The target is a bacterial cupin type-2 domain-containing protein.

Target sequence: MKNLFDKKNIDWSKEISEILATGSNVRVERIVSTGQSSPKDFWYDQEEFEWVCVIQGEGIIDWADGARRTLKVGDWVLISPHEKHRVSSTTKEPPCIWLAFFWKE

Starting nanobody, numbered sequentially along the chain: EVQLQESGGGLVQAGGSLRLSCAASGSISKYYLMGWYRQAPGKQREVVAVIYSGGSTNYVDSVKGRFTISRDNAKNTVYLQMNSLKPEDTAVYYCNVSKTHRFEGDEWGKGTLVTVSS

Modelled complex:
Amino acid sequence: MKNLFDKKNIDWSKEISEILATGSNVRVERIVSTGQSSPKDFWYDQEEFEWVCVIQGEGIIDWADGARRTLKVGDWVLISPHEKHRVSSTTKEPPCIWLAFFWKE
Amino acid sequence: EVQLQESGGGLVQAGGSLRLSCAASGSISKYYLMGWYRQAPGKQREVVAVIYSGGSTNYVDSVKGRFTISRDNAKNTVYLQMNSLKPEDTAVYYCNVSKTHRFEGDEWGKGTLVTVSS
Repeated sequence: MKNLFDKKNIDWSKEISEILATGSNVRVERIVSTGQSSPKDFWYDQEEFEWVCVIQGEGIIDWADGARRTLKVGDWVLISPHEKHRVSSTTKEPPCIWLAFFWKE
Repeated sequence: EVQLQESGGGLVQAGGSLRLSCAASGSISKYYLMGWYRQAPGKQREVVAVIYSGGSTNYVDSVKGRFTISRDNAKNTVYLQMNSLKPEDTAVYYCNVSKTHRFEGDEWGKGTLVTVSS
């Protein structure tokens, strides 16, 4: 049985991302952060749409235009291609678990 | 899983150029994100440049306009063309590939040293 809250694949020294499913234009990732943030002064500038939800803990997403969103359990955002963003903070205890869908149109 | 081997490092004078290669032991077409990272003595490893599976690239500000990342899926190789090198570019350069959107992903190379003299 597969469970999004499974604690067996937690690495307390680094963020772990696991591919849960793929299609021709879509990828689903389960991401477990244990207090990590994105590389300093480097922004994600991805080719894909991203729908991402926090299912445990909390995470903070910053955008290059100065916008900031604190995501709690059940909160989600849709990120468009080339929308520059980064994760500035994640909770360690409990680990921040993200469910993310990436796709191209 | 693939093994990565960097080459092309060495000693170069400021203003010079080097081209780094990262050869993979197998297909790189399944990796979403590939990148070059560097670590100067006493510093944390930092991202330098990334290339996405669709060909889009992104660079740290300090190298924009000087460095170009590229890849050749047929040769299973990722490249970093480094022009107008500065002493602050001195570091061990590492290649990394990831099946996910995450930087610093699944596989790392062993590194190649780049030294830029004044």

Every structure and binding verdict here comes from computation rather than experiment.

Q: In your opinion, does S53D+H101S push the binder's predicted affinity up or down?

A: Up. In CDR3, Ser101 keeps His101's hydrogen bonds to the target's Glu29 and its contact with Phe102, but packs against fewer residues. The binder's neighbouring Arg102 now reaches the target's Ile31 and Tyr44, perhaps using the freed space. In CDR2, Ser53 only grazed the target's Glu47, whereas Asp53 lies near that like charge and forms a salt bridge with the target's Lys104. Either substitution could explain the gain. This mutant becomes the parent, the best design so far and the base for further substitutions.

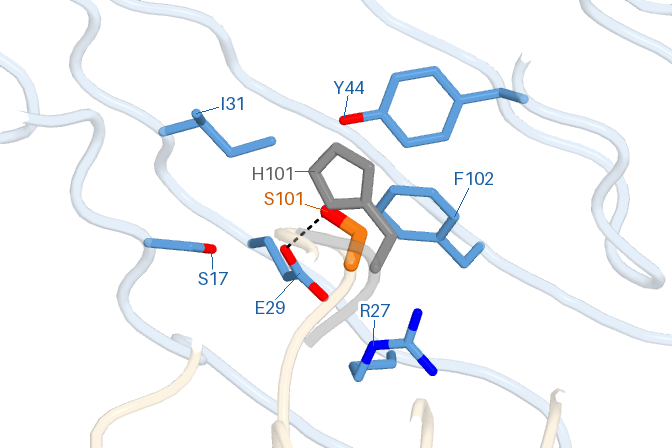
H101S is shown near the target's Glu29, Ile31 and Phe102, with the old side chain gray, the new one orange and target residues blue. Each close-up shows one of several predicted models, with close polar atoms joined by dashes; the description keeps to bonds found in a majority of the models.

Q: Is G54S+R102Y predicted to be a stronger or weaker binder than the parent?

A: Much weaker, with no reliable binding mode emerging. In the parent, the binder's Gly54 backbone hydrogen-bonds to the target's Glu47, and Arg102 forms a salt bridge with the target's Glu15. Tyrosine cannot supply that charge, and serine may restrict the CDR2 turn, but both explanations are guesses without a trustworthy structure. The parent stays.

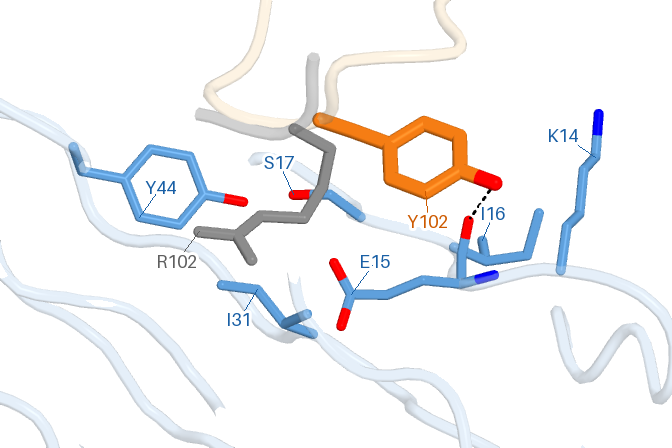
R102Y is shown with the target's Glu15, Ile31 and Tyr44.

Q: What affinity change is expected for Y59I+F103L?

A: An increase. In CDR3, Leu103 covers the same target residues as Phe103 did, Pro39, Phe42 and Tyr44, so this hydrophobic patch apparently does not require an aromatic partner. In CDR2, Tyr59 only brushed the target's Phe42, and Ile59 makes no lasting contact. The contacts do not explain the improvement, but this mutant is the new parent.

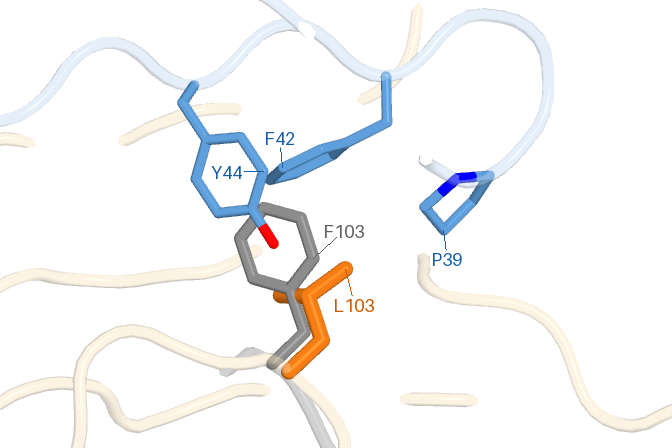
F103L is shown against the target's Pro39, Phe42 and Tyr44.

Q: Is Y32N+N58E predicted to bind less well than the parent?

A: Yes, less well. In CDR1, Asn32 keeps Tyr32's contact with the target's Arg27 and adds a hydrogen bond. In CDR2, Glu58 gains packing and a salt bridge with the target's Lys84, but loses Asn58's hydrogen bond to the target's Trp43 backbone and approaches the acidic Asp45. That trade may be unfavorable, and the mutant is dropped.

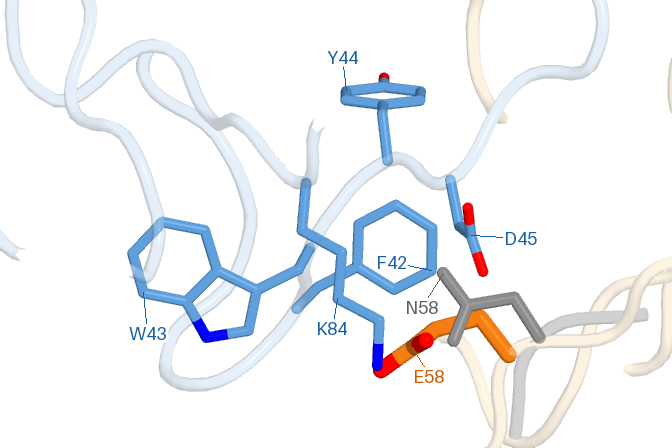
N58E is shown among the target's Trp43, Asp45 and Lys84.

Q: Would you expect Y52D+S101T to move affinity up or down?

A: Sharply down, by prediction. The binder's Tyr52 lay along the target's Asp45, Gln46 and Glu47 and hydrogen-bonded to the Asp45 backbone. Asp52 hardly reaches this acidic loop, which its charge suits poorly. Thr101 loses Ser101's hydrogen bonds to the target's Glu29, possibly because its branched side chain fits awkwardly. Both contact sites suffer, and the parent is kept.

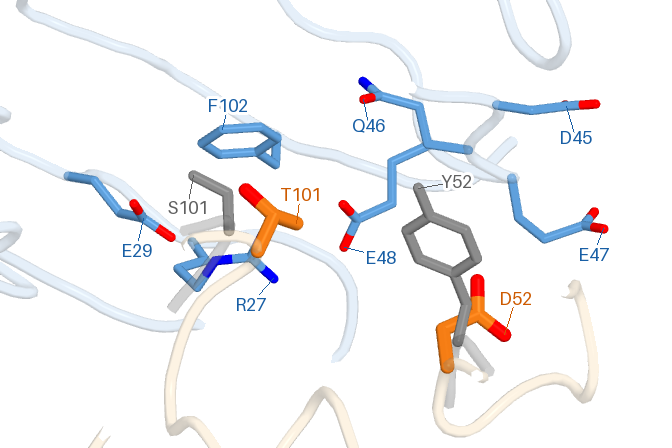
S101T and Y52D are shown with the target's Glu29, Asp45, Gln46 and Glu47.

Q: Does S56K+R102H come out stronger or weaker than the parent in the prediction?

A: Far weaker. Lys56 forms a salt bridge with the target's Asp45 but gives up Ser56's hydrogen bonds to Glu47, and the binder's Gly54 and Gly55 lose theirs too. His102 replaces Arg102's salt bridge to the target's Glu15 with a hydrogen bond and no longer reaches Tyr44. One new charge pair seems poor compensation, so the parent remains.

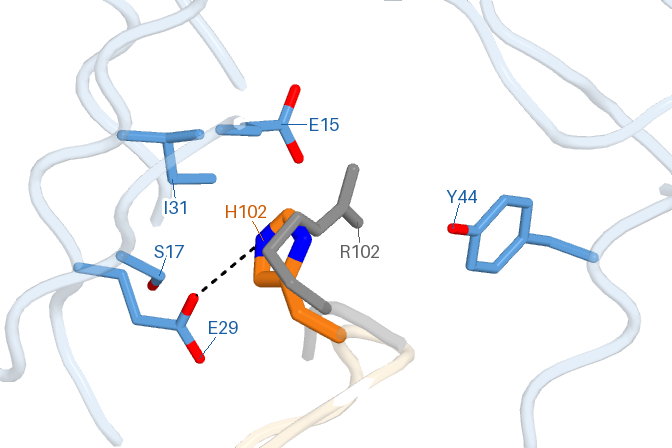
R102H is shown beside the target's Glu15, Ser17, Ile31 and Tyr44.

Q: How is affinity expected to change with Y52L+L103F?

A: A large decrease. The restored Phe103 touches the same target residues as Leu103. Leu52, however, retains only the target's Gln46, losing Tyr52's hydrogen bond and wider packing, while the binder's Gly54 and Gly55 let go of the target's Glu47. This points toward position 52, although the pair cannot be separated. Neither substitution is kept.

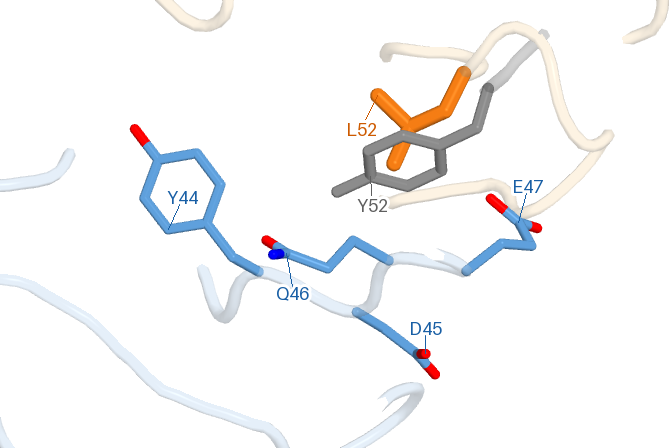
Y52L is shown next to the target's Asp45, Gln46 and Glu47.

Q: Does the modelled D53G+T100Y mutant bind less well than the parent?

A: Yes, far less well. Gly53 escapes the target's acidic Glu47 and Glu48 but forfeits Asp53's salt bridge with the target's Lys104. In CDR3, Tyr100 keeps Thr100's contacts with the target's Ser17 and Ile19 and adds Glu18, while the binder's Arg102 slips off the target's Tyr44. The bulky ring may displace CDR3, or glycine may loosen CDR2. The parent stands.

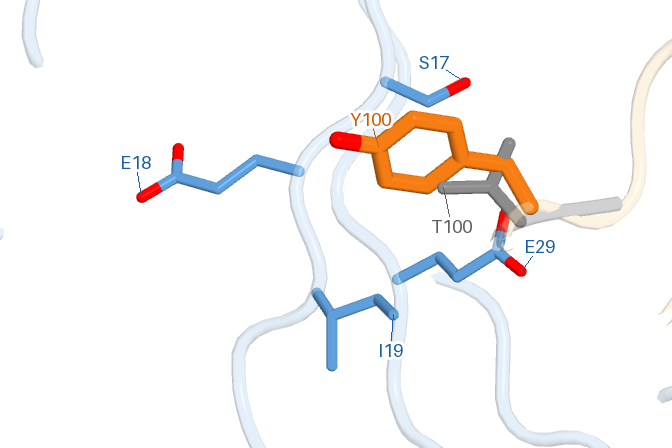
T100Y is shown with the target's Ser17, Glu18 and Ile19.

Q: What is your view: does D53K+N58S raise or lower predicted affinity?

A: It raises it. Lys53 barely meets the target, losing Asp53's salt bridge but removing a negative charge near the target's Glu47 and Glu48. Ser58 keeps Asn58's hydrogen bond to the target's Trp43 backbone, adds one to the Asp45 backbone and packs against Phe42. The binder's Glu104 backbone also bonds to the target's Lys14, though some contacts with Glu47 fade. Less repulsion and a closer fit may both help. This mutant becomes the parent.

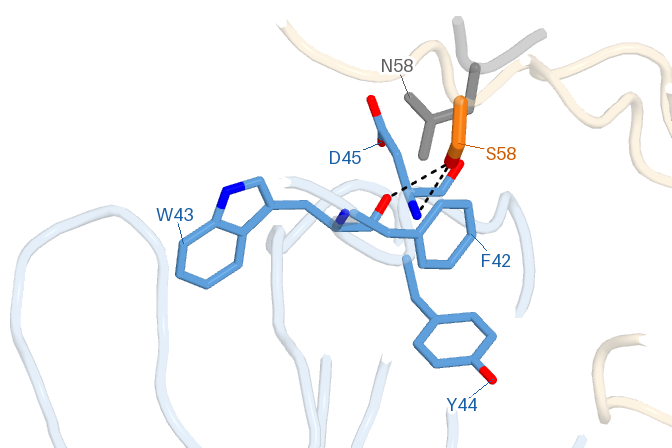
N58S is shown along the target's Phe42, Trp43 and Asp45.

Q: Is S58N+S101H a stronger or weaker predicted binder than the parent?

A: Much weaker. Both substitutions restore starting residues. Asn58 lacks Ser58's hydrogen bond to the target's Asp45 backbone, and the framework's Val60 leaves the target's Phe42. His101 still bonds to the target's Glu29 and packs more widely than Ser101, so extra contact alone does not ensure a better prediction. The serines are retained, though their separate contributions are unknown.

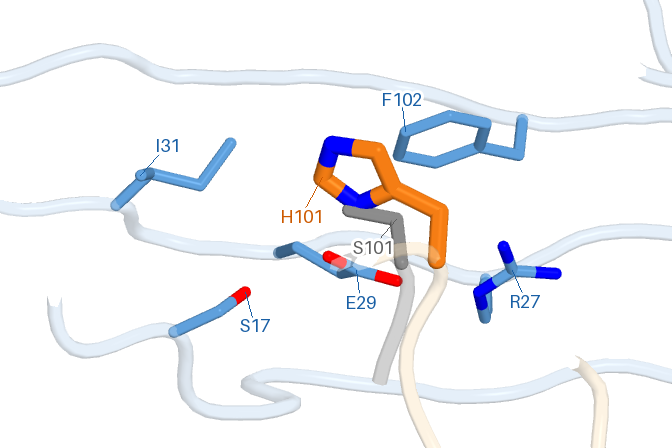
S101H is shown near the target's Glu29, Ile31 and Phe102.

Q: What is the expected affinity change for V50F+R102W?

A: A steep decrease. In CDR2, Phe50 rests on the target's Phe42, as Val50 did. Trp102 touches the target's Glu15, Ile31 and Val87, but loses Arg102's salt bridge and its contacts with Ser17 and Tyr44. The missing charge is a plausible cause, though crowding at position 50 may contribute. The mutant is set aside.

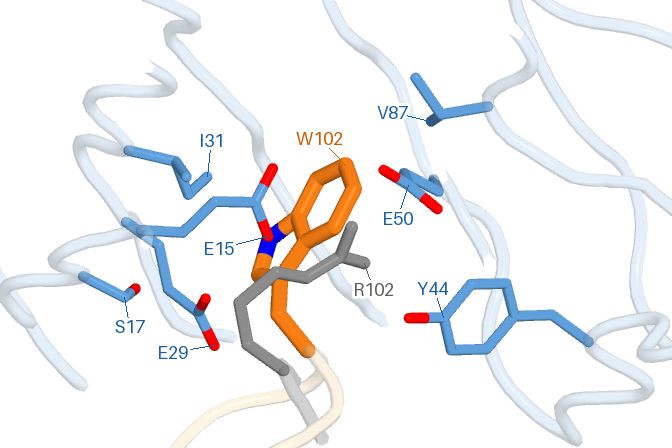
R102W is shown among the target's Glu15, Ile31, Tyr44 and Val87.

Q: Should Y32H+Y52F bind less well than the parent, according to the prediction?

A: No, about as well. His32 keeps Tyr32's packing against the target's Arg27 and adds hydrogen bonds to Arg27 and Glu48. Phe52 loses Tyr52's hydrogen bond but lies against the target's Tyr44 and Asp45, while CDR2 loses hydrogen bonds to Glu47. Gains and losses may cancel. Set beside the Asp52 and Leu52 mutants, this suggests that the ring matters more than the hydroxyl. The parent is unchanged.

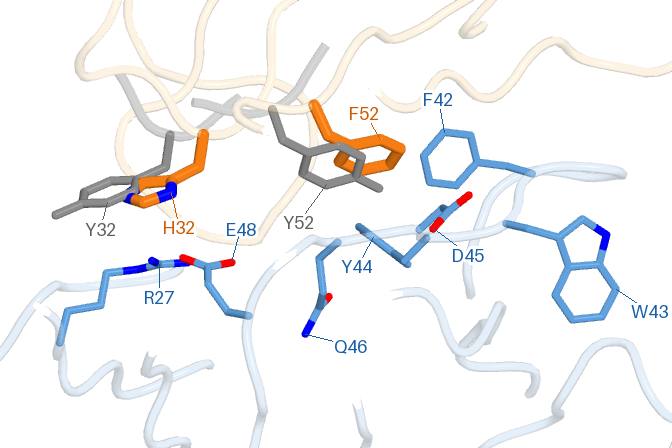
Y52F and Y32H are shown with the target's Arg27, Tyr44, Asp45 and Glu48.

Q: Would you say S56N+T57S pushes predicted affinity up or down?

A: Neither direction, it seems. Asn56 keeps Ser56's backbone hydrogen bond to the target's Glu47, shifts its other hydrogen bonding to Asp45 and touches His82. Ser57, like Thr57, only skims the target's Asp45. A different neutral hydrogen-bond donor appears acceptable at position 56, but the parent stays.

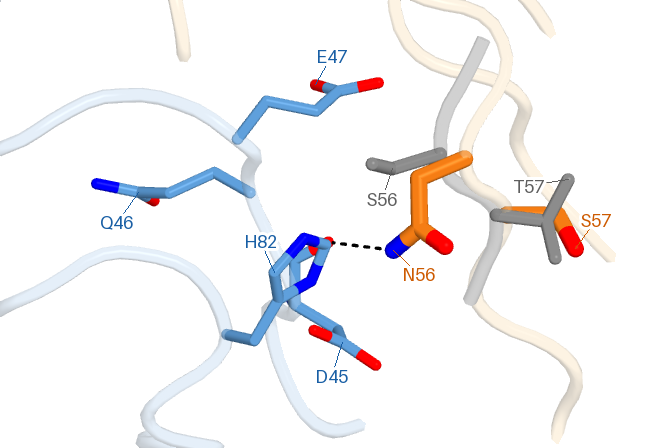
S56N and T57S are shown beside the target's Asp45, Glu47 and His82.

Q: Is G55H+R102H expected to bind more strongly or more weakly than the parent?

A: Far more weakly. His55 makes as little contact as Gly55, although the binder's Ser56 loses its backbone bond to the target's Glu47. His102 touches the target's Glu15 and Ser17 but lacks Arg102's salt bridge and its reach to Ile31 and Tyr44. Every Arg102 replacement so far has fared badly, always alongside another substitution, which suggests that the long cationic side chain matters. The parent is kept.

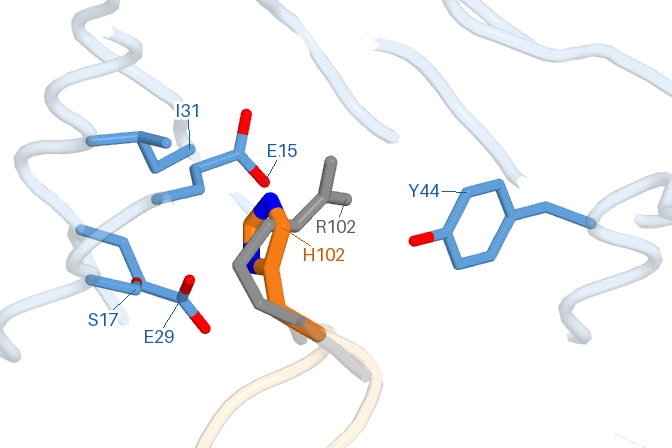
R102H is shown with the target's Glu15, Ser17, Ile31 and Tyr44.

Q: What change in affinity is predicted for S56A+S101N?

A: A decrease. Ala56 has no hydroxyl and loses Ser56's hydrogen bonds to the target's Glu47. Asn101 bonds to the target's Glu48, abandoning Ser101's hold on Glu29 and Phe102. Being polar is apparently not enough at position 101, where geometry probably counts too. The mutant is discarded.

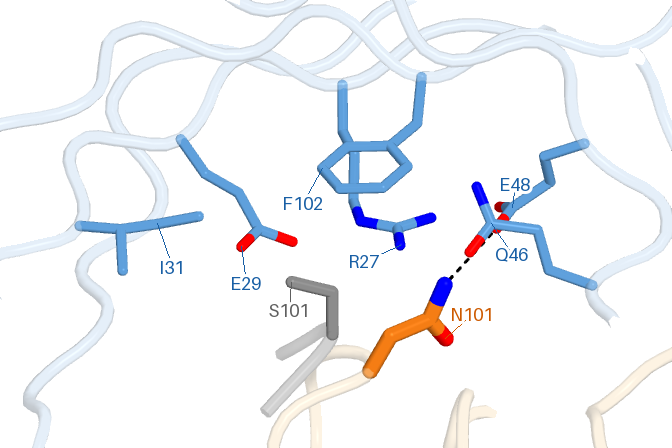
S101N is shown near the target's Glu29, Glu48 and Phe102.

Q: Does the prediction have Y32L+L103R binding less well than the parent?

A: Yes, much less well, and no dependable complex is found. In the parent, Tyr32 rests on the target's Arg27, and Leu103 on the target's Pro39 and Phe42. A charged arginine probably suits that hydrophobic patch poorly, but the effect of Leu32 cannot be excluded. The parent remains.

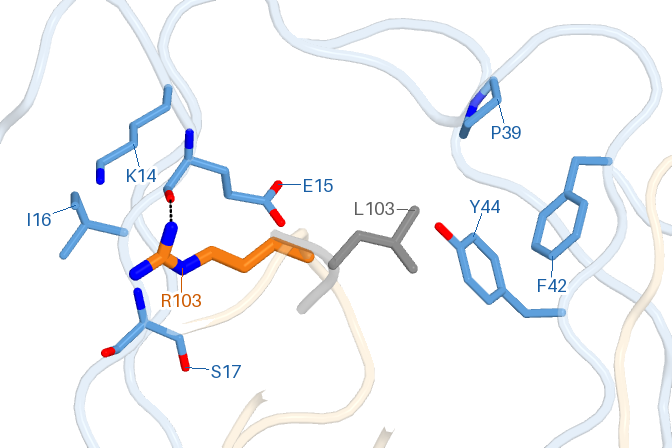
L103R is shown with the target's Pro39, Phe42 and Tyr44.

Q: Do you think T57N+S58L sends predicted affinity up or down?

A: Down. Asn57 loses Thr57's faint contact with the target's Asp45. Leu58 packs against the target's Phe42, Tyr44 and Asp45 but cannot reproduce Ser58's hydrogen bonds to the loop backbone, and the framework's Val60 loses the target's Phe42. Hydrophobic packing seems an inadequate replacement here, and the parent stands.

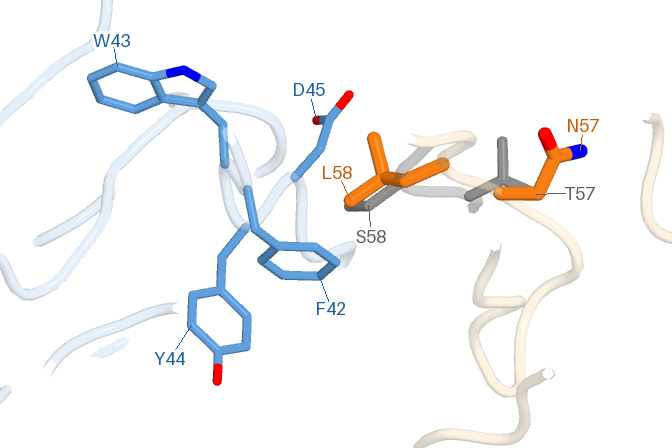
S58L and T57N are shown along the target's Phe42, Trp43, Tyr44 and Asp45.

The best design overall is the D53K+N58S mutant, which carries S53K+N58S+Y59I+H101S+F103L relative to the start. It is predicted to bind far better than the starting nanobody, with a confidently modelled interface.

Final sequence: EVQLQESGGGLVQAGGSLRLSCAASGSISKYYLMGWYRQAPGKQREVVAVIYKGGSTSIVDSVKGRFTISRDNAKNTVYLQMNSLKPEDTAVYYCNVSKTSRLEGDEWGKGTLVTVSS

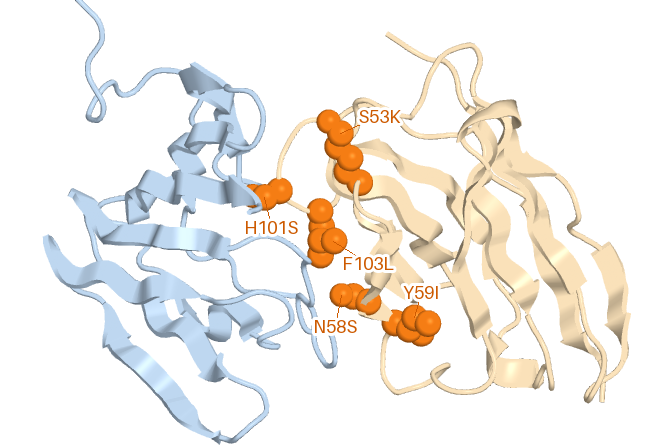
The final complex is shown with the target pale blue, the binder pale orange and side chains that differ from the start as orange spheres.

Because substitutions came in pairs, the preferences at single positions are inferences. In CDR3, the predictions favor threonine at 100 against the target's Ser17 and Ile19, serine at 101 bonding to its Glu29, arginine at 102 pairing with its Glu15, and leucine at 103 over its Pro39 and Phe42. The binder's Val47, Val50 and Val60 complete the hydrophobic cover of that phenylalanine.

In CDR2, they favor an aromatic ring at 52 along the target's loop around Asp45, a neutral donor such as serine or asparagine at 56 facing its Glu47, and serine at 58 bonding to its Trp43 and Asp45 backbone. The glycines at 54 and 55 seem worth keeping, as does tyrosine or histidine at CDR1 position 32 beside the target's Arg27.

The predictions argue against acidic side chains facing the target's acidic loop, bulk at binder positions 100 and 101, loss of the positive charge at 102, a charge at 103, and trading well-placed hydrogen bonds for extra packing.